# Side-chain replacements in a nanobody against a DUF2642 protein

The site on this DUF2642 domain-containing protein from Aneurinibacillus consists largely of β-strands, where valines and leucines lie among charged and polar residues. A binder must cover the nonpolar patches without stranding polar groups away from water. Every structure and binding outcome described here was computed, not measured.

Target: MMQYDKYIGKMIQLTYSDLDGELVCVVGHILYTLKNRAFVFETAEEGRQLIVYNRHVLDIKEVSTPPAFTAPEIAPDNFA

Starting nanobody: DVQLVESGGGLVQAGGSLRLSCAASGFTFSDNGMYWGRQAPGKGREWVSGISSDSSNTAYASSVKGRFTISRDNAKNTLYLQMNNLKPEDTALYYCVKLGTVSGRYRLGGLDFGYWGQGTQVTVSS

Folding the sequences together gives this model.
């Protein structure tokens, strides 16, 4: 069982350090996990898809469901 | 109410070491990531280090990586920062930080969306 599988389908606040060494806090949801190493995260506000490595996660919390908006789309090439 | 009380600051010569502590109360410490931030005179706040709730992950700003070590003791509701090889540019007021709830995506360079203690002054003389 993956550490973050229990959050799939839940809106969460995620805090992590990105690959540029910046601290990022973002609301969204985990789309799926990538083995025991990472997960794909989709931001609630813009539907941006990010790969987040498990070892970079500093905080994760379930949050209230955000306002509905048009469904997010295809993952961009750049990661945060 | 969230309460964060920092201690352990002081005056130290360059190359020296200090260990900061932060006593936390008013929330479930063991469920939260925790952070150190600092503010140098005449400058904005910047993040220094972060640690996950179970200590499995840590992060450091590039300016302190390799010199500072963040740790926590969840049984004592206490956050620590071991600062080694201190430099004059480390002179700042150091804050313990718990993040609040956000409604979007935020860069947290200054840890602006959090609860802050009063801070403990670290002064490094050359």
């Amino acid at each position: 069982m993956m550490q973050y599988d229990k959050y799939i389908g839940k809106m969460i606040q995620l805090t992590y350090s990105d690959l540029d060494g910046e601290l990022v806090c973002v609301v969204g949801h985990i789309l799926y996990t990538l083995k025991n190493r990472a997960f794909v995260f989709e931001t609630a506000e813009e539907g941006r898809q990010l790969i987040v490595y498990n070892r970079h996660v500093l905080d994760i919390k379930e949050v209230s469901t955000p306002p509905a908006f048009t469904a997010p789309e295809i993952a961009p090439d750049n990661f945060a | 109410d969230v309460q964060l009380v920092e201690s352990g600051g002081g005056l130290v010569q360059a190359g020296g070491s200090l260990r900061l502590s932060c006593a936390a109360s008013g929330f479930t410490f063991s469920d939260n990531g925790m952070y150190w931030g600092r503010q140098a005179p005449g400058k904005g706040r910047e993040w220094v280090s972060g640690i996950s709730s179970d200590s499995s992950n840590t992060a450091y700003a590039s300016s302190v990586k390799g010199r500072f070590t963040i740790s926590r003791d969840n049984a004592k509701n206490t956050l620590y920062l071991q600062m080694n090889n201190l430099k004059p540019e480390d002179t700042a007021l150091y804050y313990c930080v718990k993040l609040g709830t956000v409604s979007g995506r935020y860069r947290l360079g200054g840890l602006d969306f959090g609860y802050w203690g009063q801070g403990t002054q670290v002064t490094v003389s050359s």

Numbering is sequential along each chain, not by an antibody scheme. All replacements were in the nanobody, and each round was compared with the baseline, the best design up to that point.

## Round 1: S53A+Y106Q

S53A+Y106Q ranked better than the starting design and became the baseline. In CDR2, Ala53 only grazed target Leu58, as serine had. The nanobody repositioned, and the backbone hydrogen bond of CDR3 residue 106 moved from target Cys25 to Val27, displacing binder Gly104 as its partner. The altered strand pairing may have helped, but neither replacement was isolated.

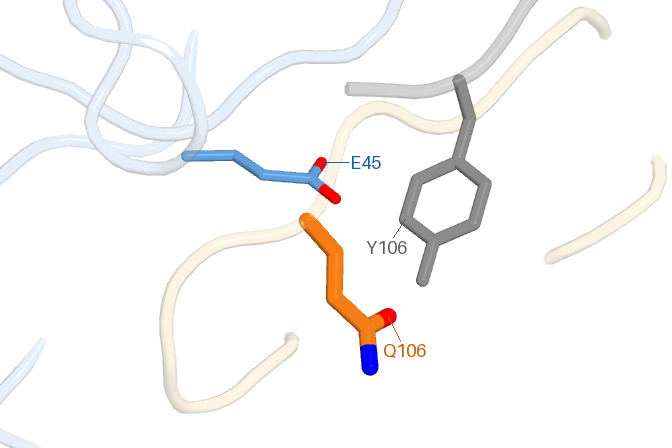
Y106Q near target Glu45, with the old binder overlaid on the new pose; old side chains are gray, new ones orange and target residues blue. Each close-up shows one of several predicted models, with close polar atoms joined by dashes; a bond that most other predictions lack is treated as absent in the text.

## Round 2: N32F+L99R+F113Y

N32F+L99R+F113Y was a far poorer predicted binder, with no reliable placement. In the baseline, CDR1 Asn32 hydrogen-bonded to target Lys61, while CDR3 Leu99 and Phe113 lay against target Thr15 and Ile74. Phenylalanine cannot keep that side-chain bond, and arginine brings charge to a packing position; either may have hurt.

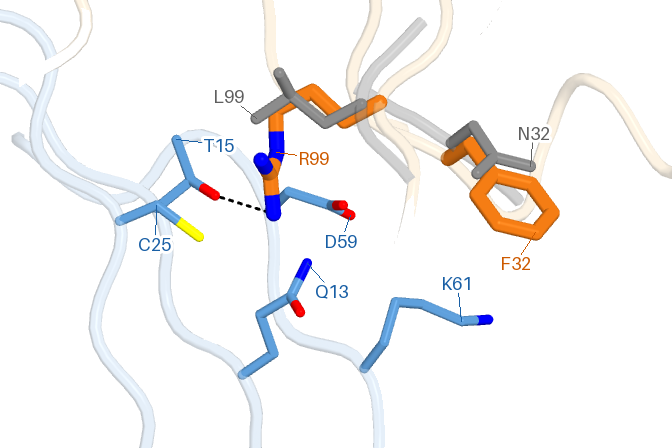
L99R and N32F with target Gln13, Thr15, Asp59 and Lys61.

## Round 3: T101L+Q106Y

T101L+Q106Y left the ranking about level and was not kept. CDR3 Leu101 rested against target Lys61, which threonine had only brushed, but Tyr106 lost glutamine's backbone bond to target Val27. Gain and loss may have cancelled.

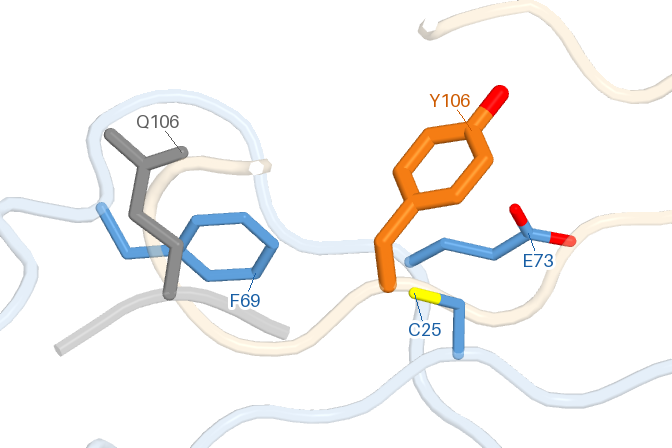
Q106Y with target Cys25, Phe69 and Glu73, the old binder overlaid on the new pose.

## Round 4: Y35R+A59S+L111K

Y35R+A59S+L111K ranked far worse and could not be placed with confidence. Binder Tyr35, Ala59 and Leu111 had together covered target Thr15, Leu23 and Leu58. Two charges and a hydroxyl probably suited this largely nonpolar patch poorly.

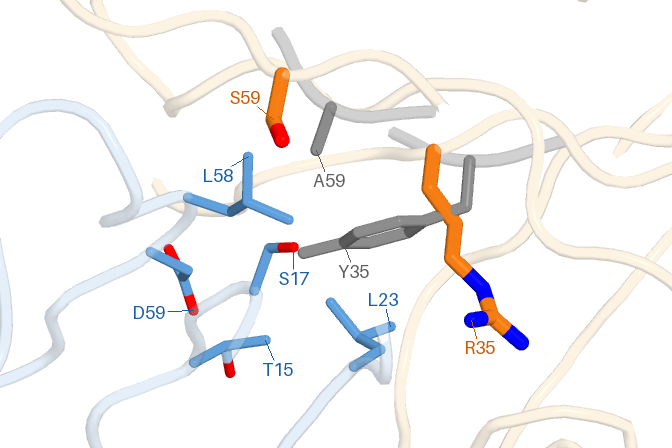
Y35R and A59S with target Thr15, Leu23 and Leu58.

## Round 5: N32I+N57Y+T58D

With N32I+N57Y+T58D the ranking fell sharply, and the binding mode became uncertain. Binder Asn32 had bonded to target Lys61, and CDR2 Asn57 to the backbone of target Asn54 and Val57; binder Thr58 was peripheral. Removing both amides plausibly cost those bonds.

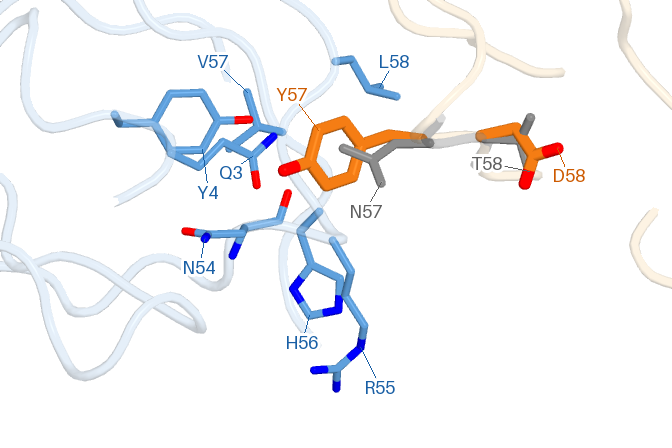
N57Y and T58D overlaid on the earlier pose, near target Asn54, Arg55, Val57 and Leu58.

## Round 6: Y35W+G104I+Y115W

Y35W+G104I+Y115W also ranked far worse, yielding no dependable complex. Binder Gly104 and Tyr115 had scarcely met the target, whereas Tyr35 fitted against target Thr15, Leu23 and Leu58. Tryptophan may have crowded that patch, or isoleucine may have strained CDR3.

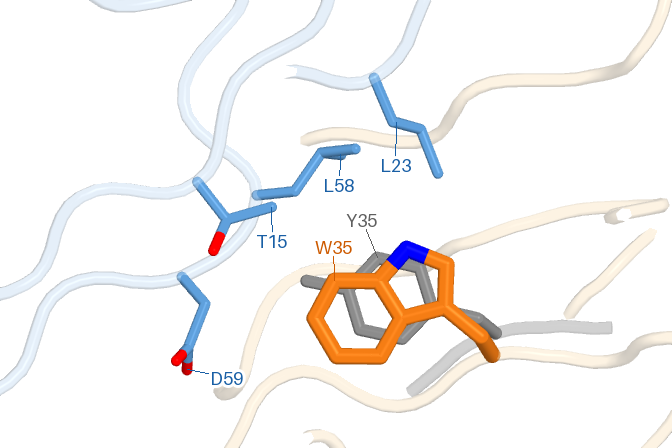
Y35W with target Thr15, Leu23, Leu58 and Asp59.

## Round 7: V102Y+R107L+G114M

V102Y+R107L+G114M was a poorer predicted binder. In a shifted CDR3, Tyr102 kept the backbone bond to target Gln13, residue 107 exchanged target Val26 for Phe69, and Met114 reached target Phe79. Binder Leu108 lost target Cys25, so the new peripheral contacts may have come at the expense of the central strand.

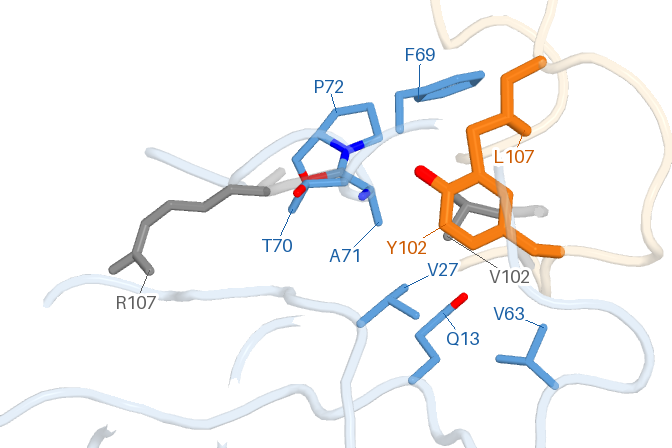
V102Y and R107L with target Gln13, Val27 and Phe69, the old binder overlaid on the new pose.

## Round 8: N57T+V102I+R105Y

N57T+V102I+R105Y ranked worse. Binder Thr57 bonded to the backbone of target Arg55 and Val57 rather than Asn54 and Val57. Binder Ile102 gained target Cys25, and Tyr105 lay against target Val24 and Val26, whereas arginine had met Ala44. The repositioned nanobody also gained a salt bridge and a backbone bond, so the contacts did not explain the decline.

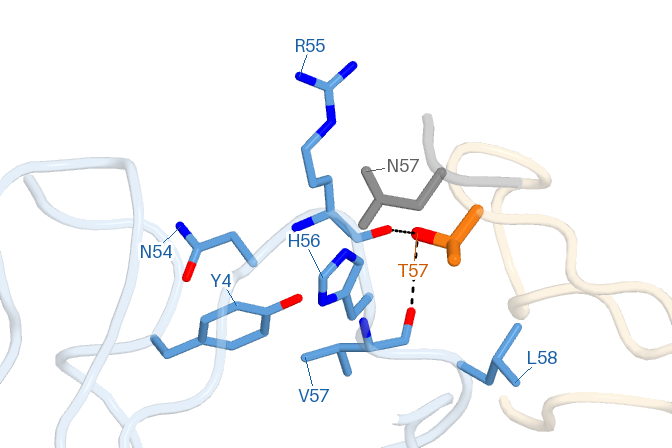
N57T with target Asn54, Arg55, His56 and Val57.

## Round 9: V102I+Q106Y+G109R

V102I+Q106Y+G109R was a better predicted binder and was carried forward. As the nanobody shifted, Ile102 kept its backbone bond to target Gln13 and added side-chain contact with Gln13, Cys25, Val26 and Val27. Binder Tyr106 now retained the bond to target Val27 while covering Val27, Ala44 and Glu45. Binder Arg109 formed a salt bridge with target Asp18 and lay along Glu22, where glycine had made no lasting contact. The first two replacements had already appeared without benefit, suggesting that the arginine or the combination mattered.

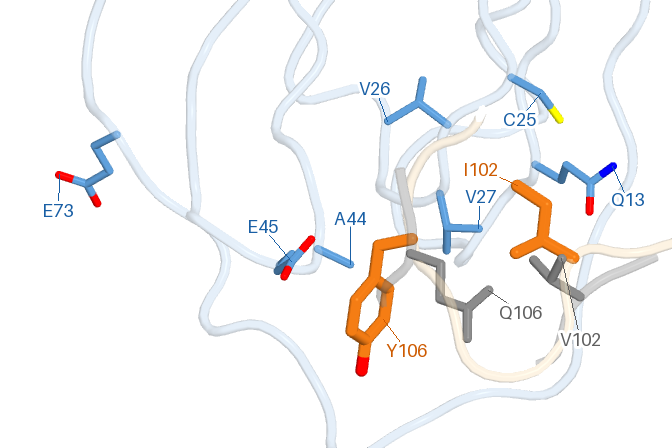
Q106Y and V102I with target Gln13, Cys25, Val27, Ala44 and Glu45.

## Round 10: N57W+L99K+R109N

N57W+L99K+R109N ranked far below the new baseline, without a trustworthy pose. It removed the amide that bonded to the backbone of target Asn54 and Val57, the leucine against target Thr15 and the charge paired with target Asp18. Any of these could have been responsible.

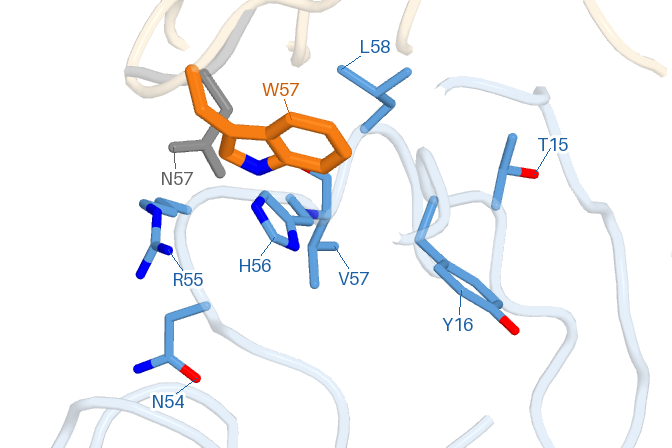
N57W overlaid on the earlier pose, near target Asn54, Arg55 and Val57.

## Round 11: G50K+S52G+L99R

G50K+S52G+L99R was a much poorer predicted binder, and its placement was unresolved. CDR2 Gly50 had skirted target Leu58, and Ser52 had rested on it. Lysine likely fitted badly there, and once again a positive charge at binder position 99, beside target Thr15, accompanied a large decline.

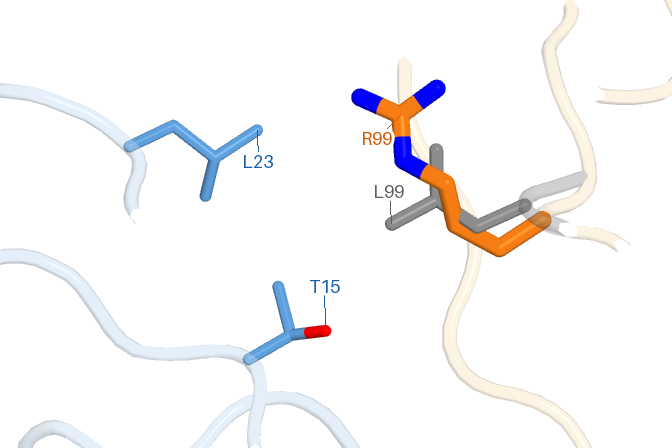
L99R overlaid on the earlier pose, near target Thr15 and Leu23.

## Round 12: G33A+T101F+R105P

G33A+T101F+R105P made little difference to the ranking, and the baseline stood. Binder residue 33 traded a backbone bond to target Asp59 for side-chain contact. Binder Phe101 gained packing against target Lys61 and Val63, while Pro105 merely brushed target Glu45. Binder Arg109 lost contact with target Glu22, perhaps offsetting the gains.

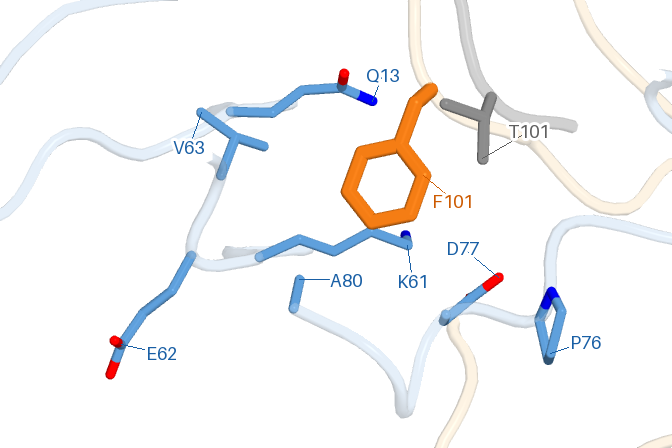
T101F with target Gln13, Lys61 and Val63.

## Round 13: S52R+Y106L+R109K

The S52R+Y106L+R109K variant ranked worse. Binder Arg52 added a hydrogen bond to target Tyr4, and Leu106 preserved tyrosine's contacts. However, binder Lys109 lost the salt bridge to target Asp18, and Leu99 left target Thr15. Positive charge alone apparently did not substitute for arginine's longer, forked side chain.

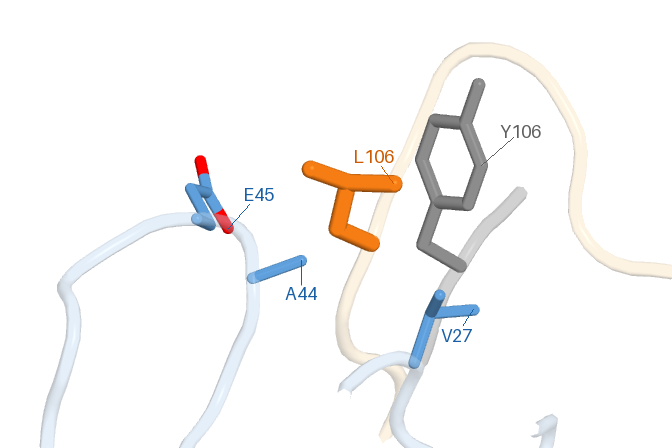
Y106L with target Val27, Ala44 and Glu45.

## Round 14: L99P+I102G

L99P+I102G lowered the ranking steeply. The nanobody moved, Pro99 lost target Thr15, and Gly102 gave up both the bond to target Gln13 and the packing across Cys25 to Val27. Binder Arg107 and Arg109 lost packing too, suggesting that CDR3 had loosened more widely.

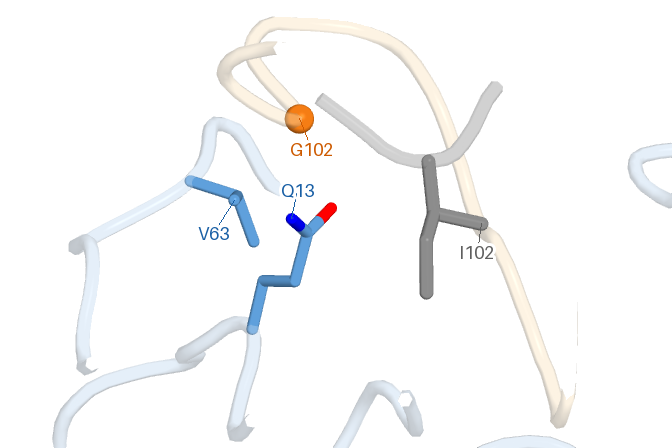
I102G with target Gln13 and Val63, the old binder overlaid on the new pose.

## Round 15: T58F+L99W+T101F

T58F+L99W+T101F ranked far worse. Binder Phe58 remained peripheral, Phe101 met target Lys61, and Trp99 lay against target Cys25 instead of Thr15. The complex rearranged, and binder Tyr106 lost its bond and packing with target Val27. Because Phe101 had been tolerated earlier, the bulky tryptophan was the likelier cause.

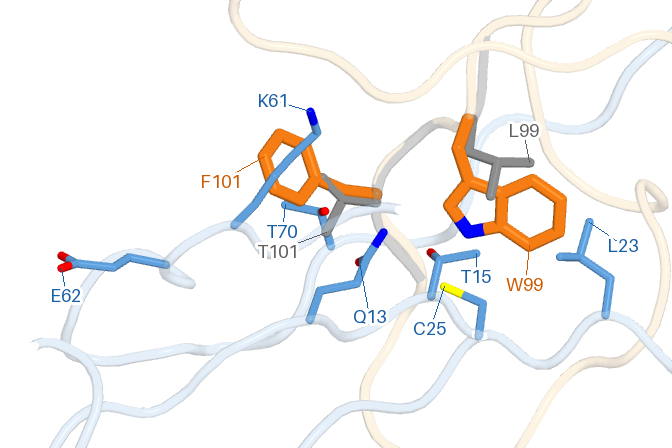
T101F and L99W with target Thr15, Cys25 and Lys61, the old binder overlaid on the new pose.

## Round 16: G33E+A53D+G100N

G33E+A53D+G100N gave a far poorer predicted binder with no credible pose. Binder Gly33 and Gly100 had made backbone bonds to target Asp59 and Gln13, and Ala53 had grazed target Leu58. The new carboxylates may have been repelled by Asp59, and asparagine may have obstructed the approach to Gln13.

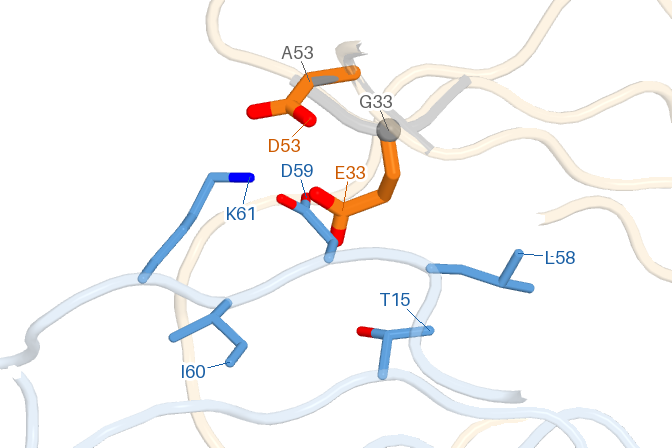
G33E and A53D overlaid on the earlier pose, near target Leu58, Asp59 and Lys61.

## Round 17: G33A+L99P+T101L

G33A+L99P+T101L ranked better and was adopted. Binder Ala33 rested against target Asp59 in place of glycine's backbone bond. Binder Pro99 left target Thr15 and joined Leu101 against target Lys61, whose methylene groups offer a nonpolar surface. This apparently outweighed lost contacts with target Val24 and Val26. Proline's tolerance here pointed to I102G as the main liability in round 14.

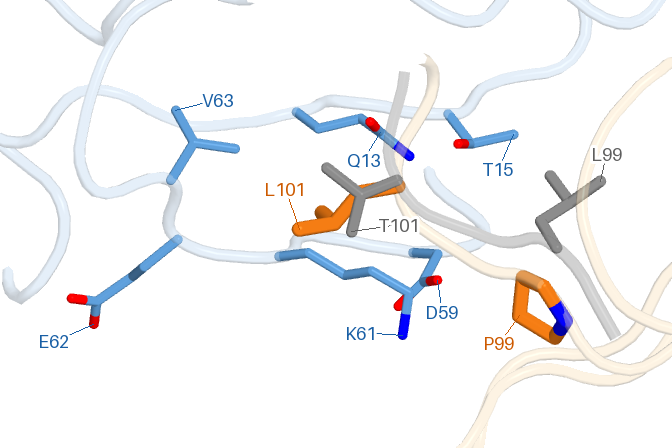
T101L and L99P with target Thr15, Asp59, Lys61 and Val63.

## Round 18: N57T+G110N

N57T+G110N was a poorer predicted binder, leaving the baseline unchanged. Binder Thr57 kept the bond to the backbone of target Val57 but not Asn54, and CDR3 Asn110 lost glycine's backbone pairing with target Leu23. Binder Tyr35 and Tyr106 also shed packing. Both replacements thus removed a hydrogen bond, and either may have mattered.

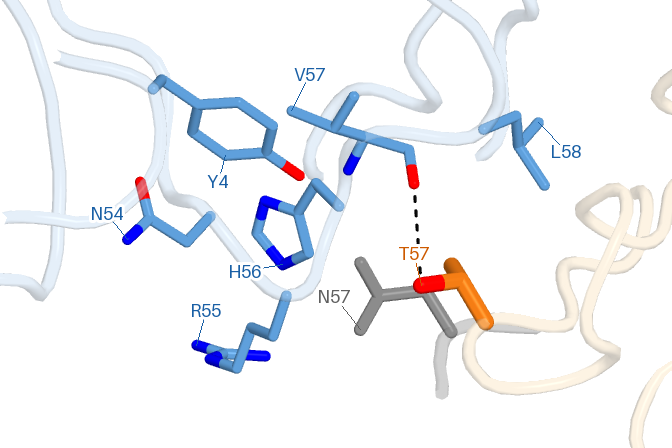
N57T with target Asn54, Arg55, Val57 and Leu58.

## The resulting nanobody

The round 17 design was the best overall, ranking far better than the start with a confidently predicted interface. It carried G33A+S53A+L99P+T101L+V102I+G109R, with Tyr106 restored.

Final nanobody: DVQLVESGGGLVQAGGSLRLSCAASGFTFSDNAMYWGRQAPGKGREWVSGISADSSNTAYASSVKGRFTISRDNAKNTLYLQMNNLKPEDTALYYCVKPGLISGRYRLRGLDFGYWGQGTQVTVSS

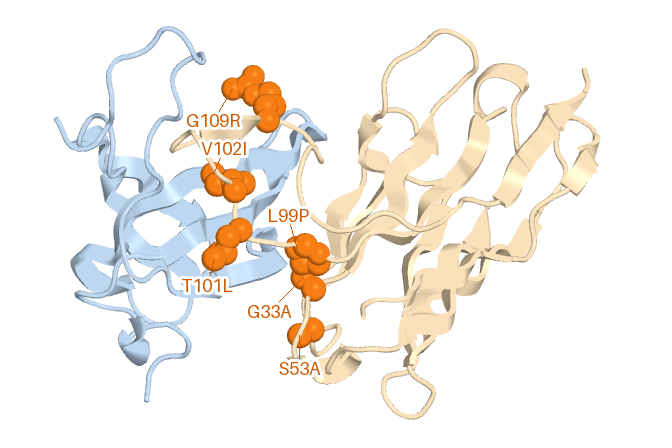
The final complex, with the target pale blue, the binder pale orange and side chains that differ from the start as orange spheres.

## What the predictions favor at this site

The predictions favored a CDR3 running along the target strand, with binder Tyr106, Leu108 and Gly110 pairing through their backbones with target Val27, Cys25 and Leu23. Binder Gly100 and Ile102 bonded to target Gln13, and the isoleucine added nonpolar cover for Cys25 and Val27.

Binder Tyr35, Trp47, Ala59 and Leu111 supplied uncharged packing around target Leu23 and Leu58, while Asn57 offered an amide to the target backbone. Nonpolar side chains at binder positions 99 and 101 suited target Lys61. Arginine was preferred at binder position 109, although its salt bridge to target Asp18 was not evident in the final model.

The predictions disfavored charge against the leucine patch, acids near target Asp59, basic or very bulky residues at binder position 99, and replacing binder Asn57 or the glycines at 100 and 110. Because replacements were always combined, these preferences remained inferences.